The binder covers a face of β-strands and adjoining loops on a DUF6504 domain-containing protein from Arsenicicoccus, a surface where charged side chains lie among hydrophobic ones. The binder is a nanobody (VHH), and its CDR2, CDR3 and framework all meet this face.

Target sequence: MRRCEDTIEVRYELRQEGRPVQFIWRGRLYDVRSVVDHWRERRPWWREVPDTRSITPADLEEEVWRVEAAPGRSGSLGVYDLAVRGSRWQLVRLSD

Starting nanobody: EVQLQASGGGLVQPGGSLRLSCAASGIPASYLSVSWYRQAPGKQREVVATIDSDGRQYYQDSVEGRFTISRDMAKNTVYLQMNSLKPEDTAVYFCNAFDWDNPDLDYWGQGTQVTVSS

Computed backbone of the complex, before any changes:
Amino acid sequence: MRRCEDTIEVRYELRQEGRPVQFIWRGRLYDVRSVVDHWRERRPWWREVPDTRSITPADLEEEVWRVEAAPGRSGSLGVYDLAVRGSRWQLVRLSD
Amino acid sequence: EVQLQASGGGLVQPGGSLRLSCAASGIPASYLSVSWYRQAPGKQREVVATIDSDGRQYYQDSVEGRFTISRDMAKNTVYLQMNSLKPEDTAVYFCNAFDWDNPDLDYWGQGTQVTVSS
């Protein structure tokens, strides 16, 4: 999968542990067709942002949703890793 | 209490046009984002178009260029103008008002049937 760090808008369902259902990426509307996997990742701060001198353990973890999604019924189905920390969502990896 | 009333569905020939309306009460239509969803028999419900609270418009690929989502603040109504209709657009259409940051704000209208057939 390719790496990415794009901020995205994600609509999610609260009653299903925050399961994503749609997102906006690069001005396109994506419909989430299925959830492939769901896990927590430690963000390796020493590899991404070495300029931060005060990092707590909670700052290092993100929730990741691996989803199959498409920009429409006839659009190509891709696999997207959507990471969330607090209220902020990012697209971190994809295979379209 | 927030309520959404969807209307404007009907039977139309291929190449025809329809305008769906989603009239909101209990909240200004500009406070929330609004999506139109559709569901054809035997298919999963899919998002068709979204207008956010700032007026940005987003479309699924199969309708871009044919459908236009818009908001009329004076009538507190969101519209979906559907042009160049195809048989594949046949579905029940639903409007949904929501907020990107607060999933508790999630309101659905009743469906309206759109049938595109010769």

All structures and binding outcomes here are computed predictions, with no measurements behind them. Numbering is sequential along each chain and follows no antibody scheme. Target residues are always identified as such, and all others are the binder's. Each mutant is built on and compared with the best design so far, called the reference.

## Q57I

Q57 in CDR2 has no steady contact with the target. With Q57I, would you expect a stronger or weaker binder?

Weaker, by prediction, so the starting design remains the reference. The mutant has no reliably modelled pose, and the contacts do not explain why.

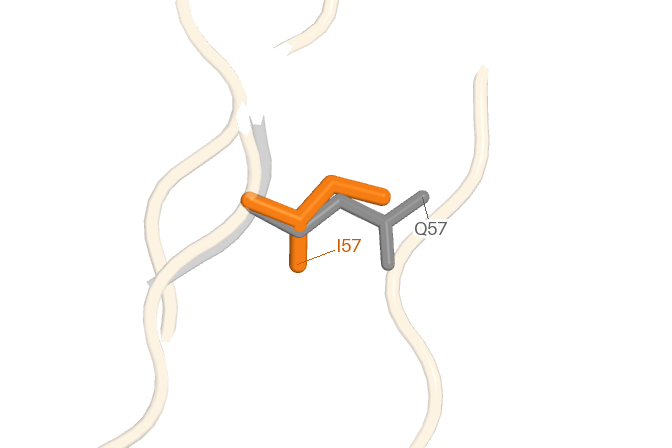
Q57I, with the old side chain gray and the new one orange; target residues, blue in other close-ups, are too distant to draw. The close-ups each come from a single predicted structure, whose polar contacts are dashed; the text follows the consensus of the predictions, so the two can differ.

## Y58M/N96M/W100K

Y58 in CDR2 rests on target I24 and G27. In CDR3, N96 hydrogen-bonds to target R11, and W100 covers target E9, V10, R11, Q22 and I24. Does Y58M/N96M/W100K send predicted binding up or down, or leave it flat?

Down, with no dependable pose. Losing two aromatic rings and placing a lysine near target R11 could both hurt, but their effects cannot be separated.

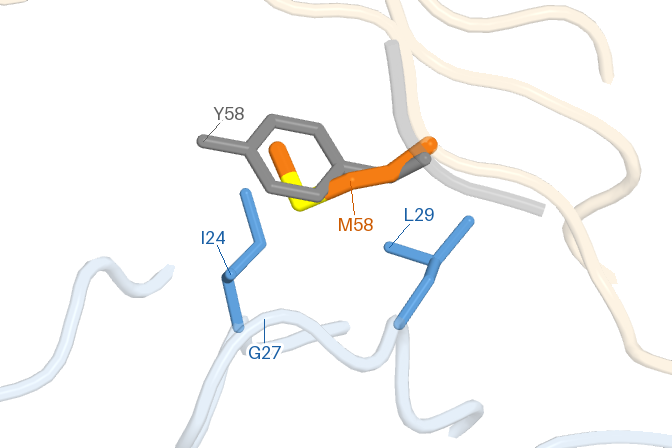
Y58M beside target I24, G27 and L29.

## F98Q/W100T/P103F

In CDR3, F98 lies against target R11, W100 spans the patch around it, and P103 meets target Y12 and L14. Where does F98Q/W100T/P103F stand relative to the reference in predicted binding?

Behind it, and the nanobody cannot be placed with confidence. Glutamine and threonine probably cannot replace the broad aromatic surfaces, and losing the proline may add to the cost.

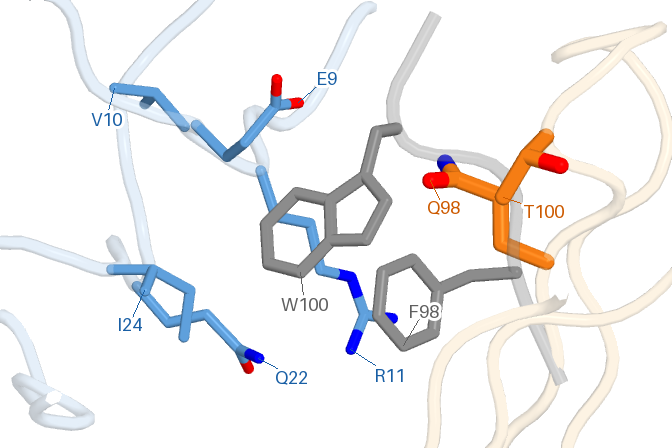
W100T and F98Q laid onto the reference pose, with target E9, V10, R11, Q22 and I24.

## F98Y

F98Y adds a hydroxyl to the CDR3 ring that leans on target R11. Would you call the result a stronger or weaker binder?

Neither: predicted binding is comparable, and F98 stays. Y98 keeps the arginine contact and adds a hydrogen bond to the backbone of target Y12. That bond may only repay the cost of taking the hydroxyl out of water.

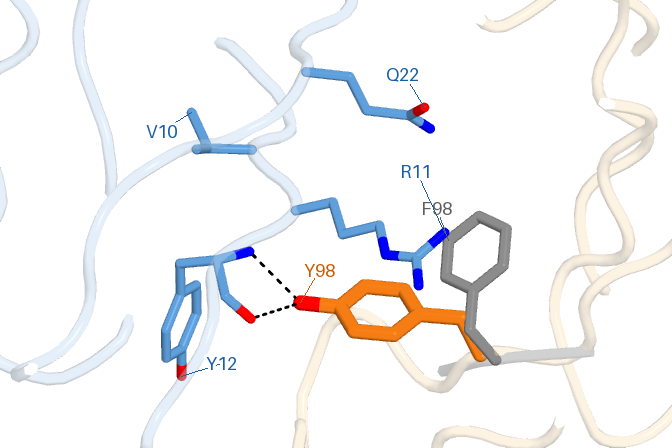
F98Y with target V10, R11, Y12 and Q22.

## W100Y

W100Y puts a smaller ring in CDR3, where tryptophan touches target E9, V10, R11, Q22 and I24. Is predicted binding up, down or flat?

Up, and this mutant becomes the reference. Y100 touches only target E9, V10 and R11, while framework K43 comes near the like-charged target R73. These contacts do not explain the gain, though a single ring may fit the site more comfortably.

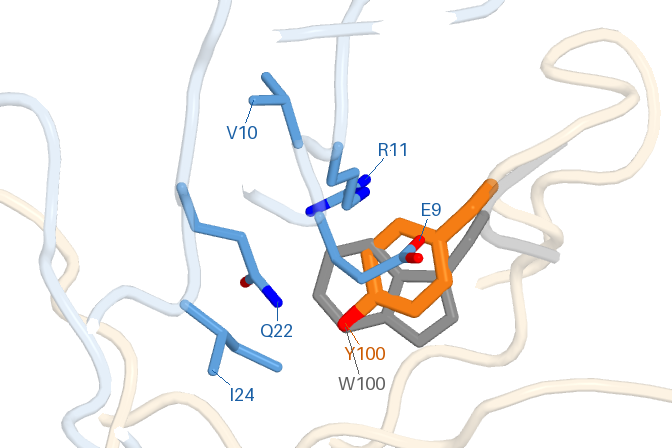
W100Y with target E9, V10, R11, Q22 and I24.

## P103I

P103 in CDR3 sits against target Y12 and L14. Where would you place P103I relative to the reference?

Far behind in predicted binding, although isoleucine touches the same residues. Proline restricts the backbone, so its value probably includes shaping the loop, which a hydrophobic side chain alone cannot reproduce.

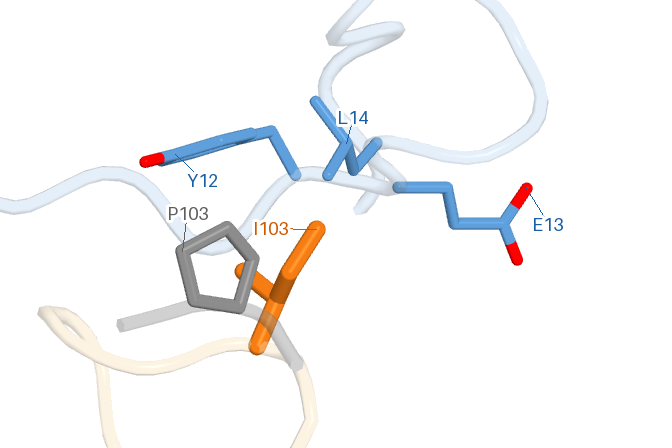
P103I with target Y12, E13 and L14.

## Y31P

Y31 in CDR1 makes no lasting target contact. Should Y31P give a stronger or weaker binder?

Stronger, by prediction, and P31 joins Y100 in the reference. Proline has no steady contact either. One like-charge pairing disappears (K43 with target R73) and another returns (D101 with target E9). The contacts offer no clear explanation, but a stiffer CDR1 might help indirectly.

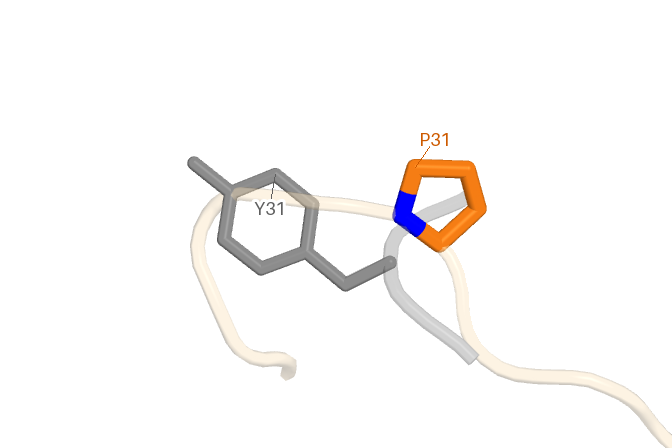
Y31P, with no target residue near enough to draw.

## P31R/Y58F/Y100W

P31 lies off the interface, Y58 meets target I24 and G27, and Y100 covers target E9, V10 and R11. Up, down or flat: what does P31R/Y58F/Y100W do to predicted binding?

Down, by a wide margin. R31 finds no partner, F58 keeps the tyrosine's contacts, W100 adds target I24, and R56 gains a salt bridge to target E9. Undoing both earlier gains probably outweighs these additions, though the missing hydroxyl at 58 may also matter.

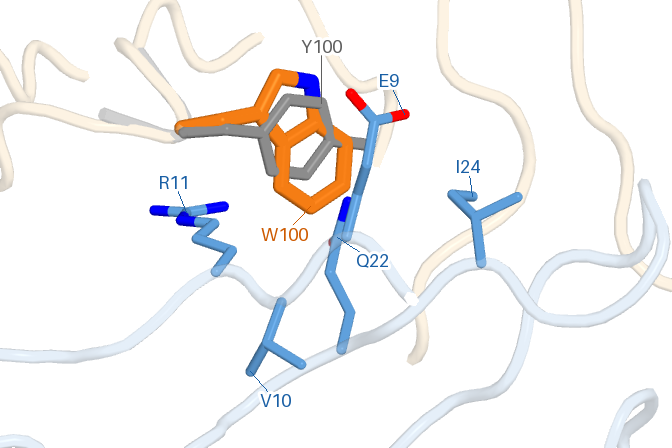
Y100W with target E9, V10, R11, Q22 and I24.

## P28T/Y100W/D104R

P28 in CDR1 has no steady contact. In CDR3, Y100 lies on target E9, V10 and R11, and D104 grazes target L14. How does P28T/Y100W/D104R compare with the reference?

It falls behind in predicted binding. W100 regains target Q22 and I24, while contacts at 28 and 104 are unchanged. This fits the earlier preference for tyrosine over tryptophan without isolating it.

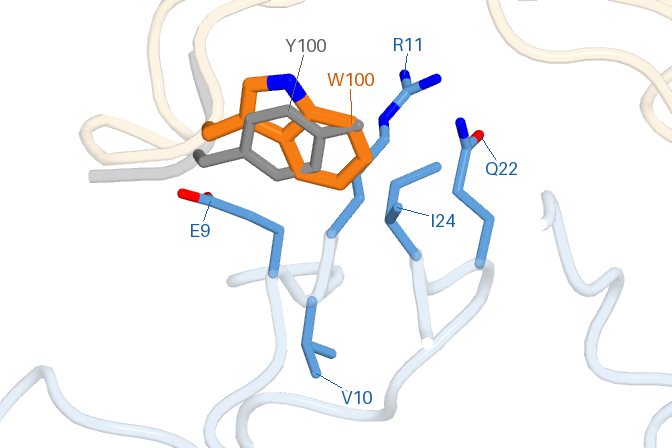
Y100W among target E9, V10, R11, Q22 and I24.

## T50V/Y58Q/Y59F

In CDR2, T50 hydrogen-bonds to target Q22 and touches target L29, Y58 rests on target I24 and G27, and Y59 brushes target L29 and P71. Would T50V/Y58Q/Y59F be expected to bind more strongly or more weakly?

Much more weakly, by prediction, and no trustworthy pose emerges. Valine lacks threonine's bonding hydroxyl and glutamine lacks tyrosine's flat ring, so several supports may fail together.

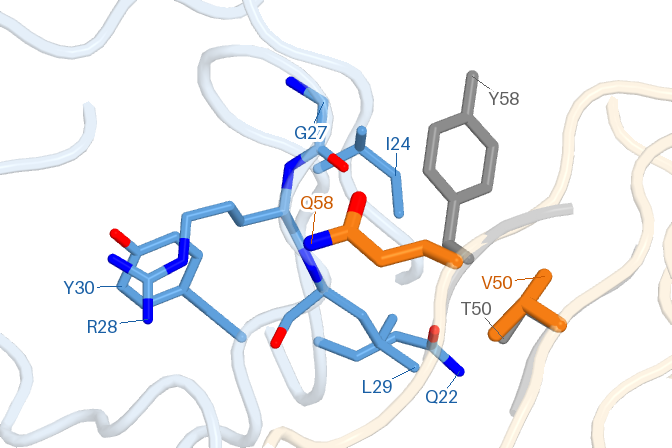
Y58Q and T50V laid onto the reference pose, with target Q22, I24 and G27 through Y30.

## D106S

D106 in CDR3 forms a salt bridge with target R11. Is predicted binding up, down or flat after D106S?

Down. Serine still hydrogen-bonds to target R11, but a neutral hydroxyl is probably a poorer partner for arginine than a carboxylate. Elsewhere, D52 replaces D101 as the acid near target E9.

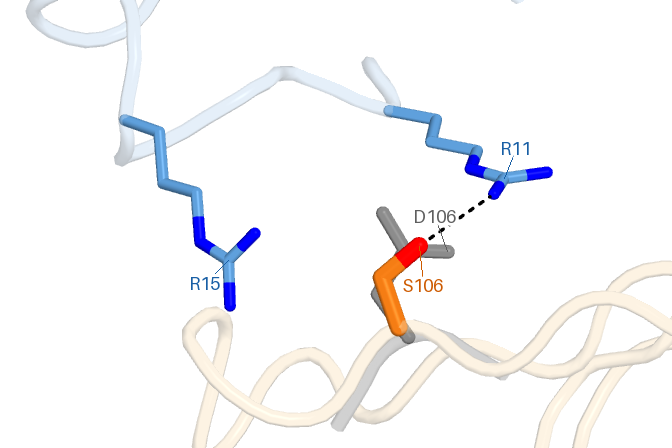
D106S with target R11 and R15.

## Y58H

Y58H changes the CDR2 ring lying on target I24 and G27. Is this mutant ahead of the reference, behind it or level?

Behind, in predicted binding. H58 keeps target I24 and hydrogen-bonds to the backbone of target G27, while the V47 backbone gains a bond to target D31. The larger, less polar tyrosine ring seems to suit this patch better despite those new bonds.

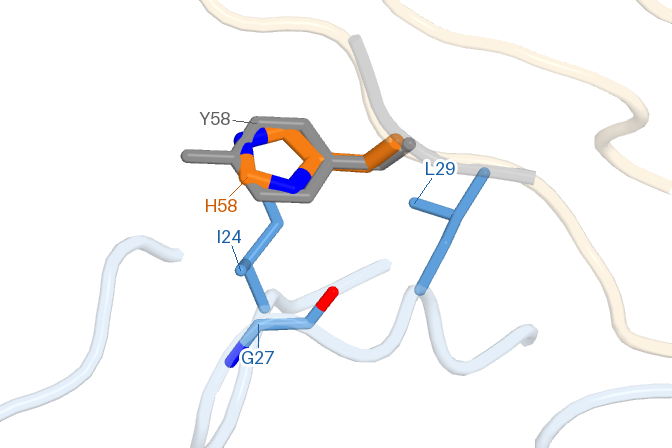
Y58H with target I24, G27 and L29.

## D99P/Y100F/D101N

In CDR3, D99 has no steady contact, Y100 covers target E9, V10 and R11, and D101 sits near the negative charge of target E9. Would you call D99P/Y100F/D101N a stronger or weaker binder?

Stronger, by prediction, and all three substitutions enter the reference. F100 extends the ring's contacts to target Q22 and I24. N101 hydrogen-bonds to target E9, bonds to the backbone of target V10 through both its side chain and its backbone, and rests on target W89. P99 has no steady contact. Replacing repulsion with hydrogen bonds plausibly helps, as may a stiffer loop, but this mutant alone cannot divide the credit.

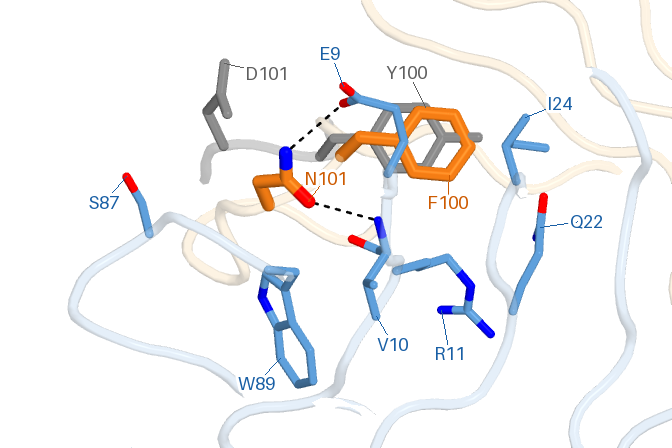
Y100F and D101N with target E9, V10, R11, Q22, I24, S87 and W89.

## P28I/F100W/N101P

P28 is off the interface, F100 covers the patch around target R11 and I24, and N101 engages target E9, V10 and W89. Does P28I/F100W/N101P move predicted binding up, down or not at all?

Sharply down. None of the new residues holds a steady contact, Y37 loses its hydrogen bond to target R11, and P103 leaves target Y12. Proline has neither a backbone NH nor a side-chain amide, so it may detach the loop, perhaps helped by the bulkier tryptophan.

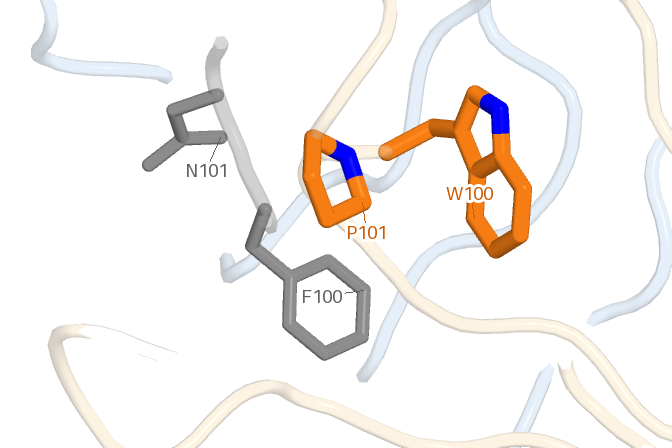
F100W and N101P, with the old binder laid onto the new pose and no target residue near enough to draw.

## P31L/Q57T/D104E

P31 in CDR1 and Q57 in CDR2 lack steady contacts, and D104 in CDR3 only skims target L14. Where does P31L/Q57T/D104E stand against the reference?

Far behind in predicted binding. E104 settles against target Y12 and L14, but F100 loses target E9, V10 and R11. CDR3 may have shifted at the ring's expense, and any of the substitutions could be responsible.

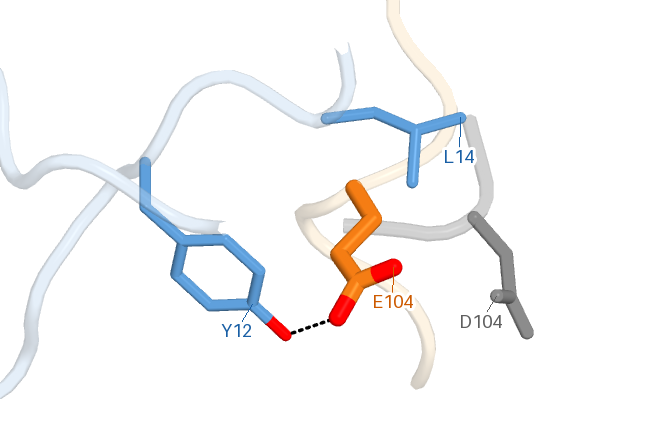
D104E with target Y12 and L14.

## P99D/F100W/N101D

In CDR3, P99 has no steady partner, F100 spans target E9, V10, R11, Q22 and I24, and N101 holds target E9, V10 and W89. Do you expect P99D/F100W/N101D to strengthen or weaken binding?

It is predicted to weaken it greatly. W100 keeps the ring's contacts and D99 makes none, while D101 loses the asparagine's partners and merely grazes target Y12. Repulsion from target E9 is a likely contributor, alongside the lost proline and larger ring.

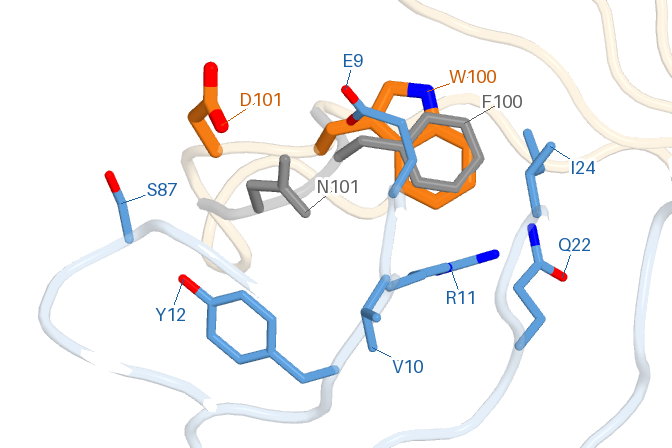
F100W and N101D with target E9 through Y12, Q22, I24 and S87.

## F98E

F98E puts an acid in place of the CDR3 ring lying against target R11. Is predicted binding up, down or flat?

Far down, with the pose left uncertain. Although glutamate could in principle pair with arginine, this position appears to need a flat aromatic face, consistent with its tolerance of tyrosine.

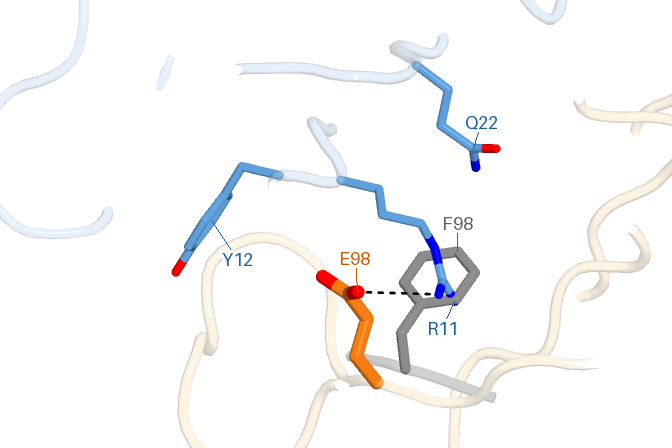
F98E with target R11, Y12 and Q22.

## P99S

P99 in CDR3 makes no sustained contact with the target. Does P99S land ahead of the reference, behind it or level?

Far behind in predicted binding. Serine has no steady contact either, and the loss of a like-charge pairing between D106 and target E13 does not explain the drop. Proline probably holds the loop in a shape that presents F100 and N101 to the target.

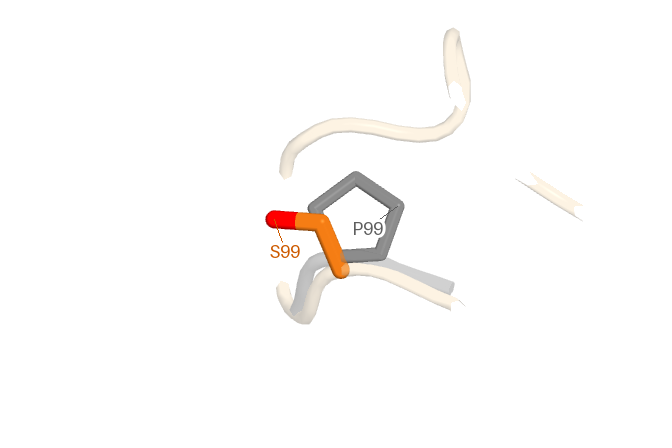
P99S, with no target residue within drawing range.

## F98L/F100M/D104L

In CDR3, F98 leans on target R11, F100 covers the surrounding patch, and D104 brushes target L14. Would F98L/F100M/D104L make a stronger or weaker binder?

A much weaker one, by prediction. L98 scarcely reaches target R11, and M100 keeps only target E9. L104 gains target R11, V21 and a backbone bond to target Y12, and D106 pairs with target R15. However, Y37 and N96 lose their bonds to target R11, and N101 its bond to target E9. Hydrophobicity alone seems unable to replace the two rings, though L104 may share the blame.

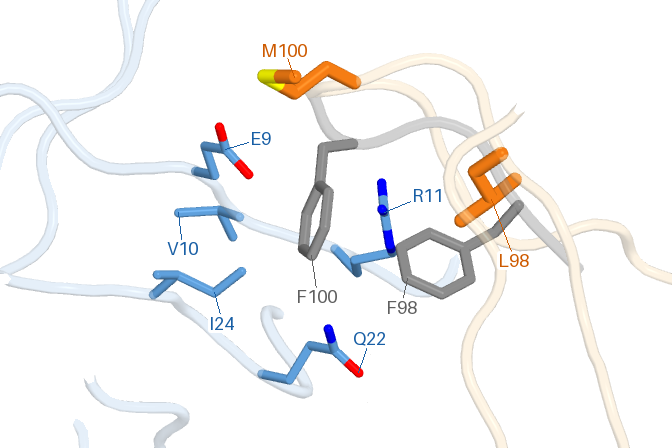
F100M and F98L with target E9, V10, R11, Q22 and I24.

## What the target favors

The best design carries Y31P/D99P/W100F/D101N relative to the start. It is predicted to bind far better than the starting nanobody, and its interface is modelled with confidence.

Final sequence: EVQLQASGGGLVQPGGSLRLSCAASGIPASPLSVSWYRQAPGKQREVVATIDSDGRQYYQDSVEGRFTISRDMAKNTVYLQMNSLKPEDTAVYFCNAFPFNNPDLDYWGQGTQVTVSS

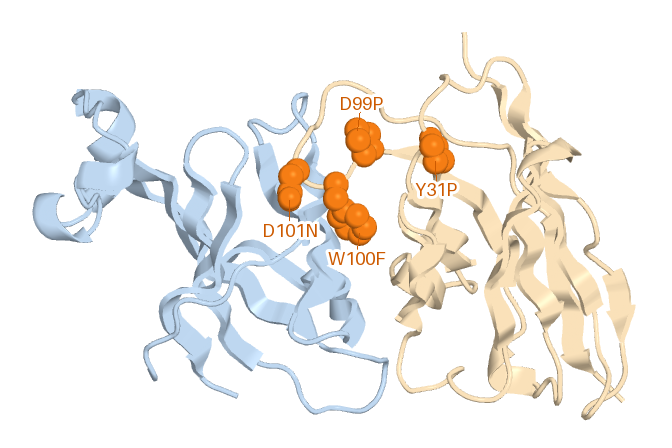
The whole final complex, with the target pale blue, the binder pale orange and side chains that differ from the start as orange spheres.

The predictions favor a binder that surrounds target R11 with hydrogen bonds from Y37 and N96, an acid at 106, and single aromatic rings at 98 and 100. Next to these, they favor a neutral amide at 101 that bonds to target E9 and the backbone of target V10. Proline is preferred at 31, 99 and 103, probably for loop shape, since only P103 steadily touches the target.

Across the rest of the face, tyrosine at 58 suits target I24 and G27, while S35, Y37 and T50 hydrogen-bond to target Q22. Framework E46 and D61 form salt bridges with target R73 and R28, respectively, though no mutant tests them.

The predictions disfavor tryptophan at 100, an acid at 98, histidine at 58 and isoleucine at 57. Less directly, the combined mutants argue against non-aromatic residues at 100 and against aspartate or proline at 101. An added contact is a poor reason to give up a well-seated ring, a salt bridge or a proline that may shape a loop.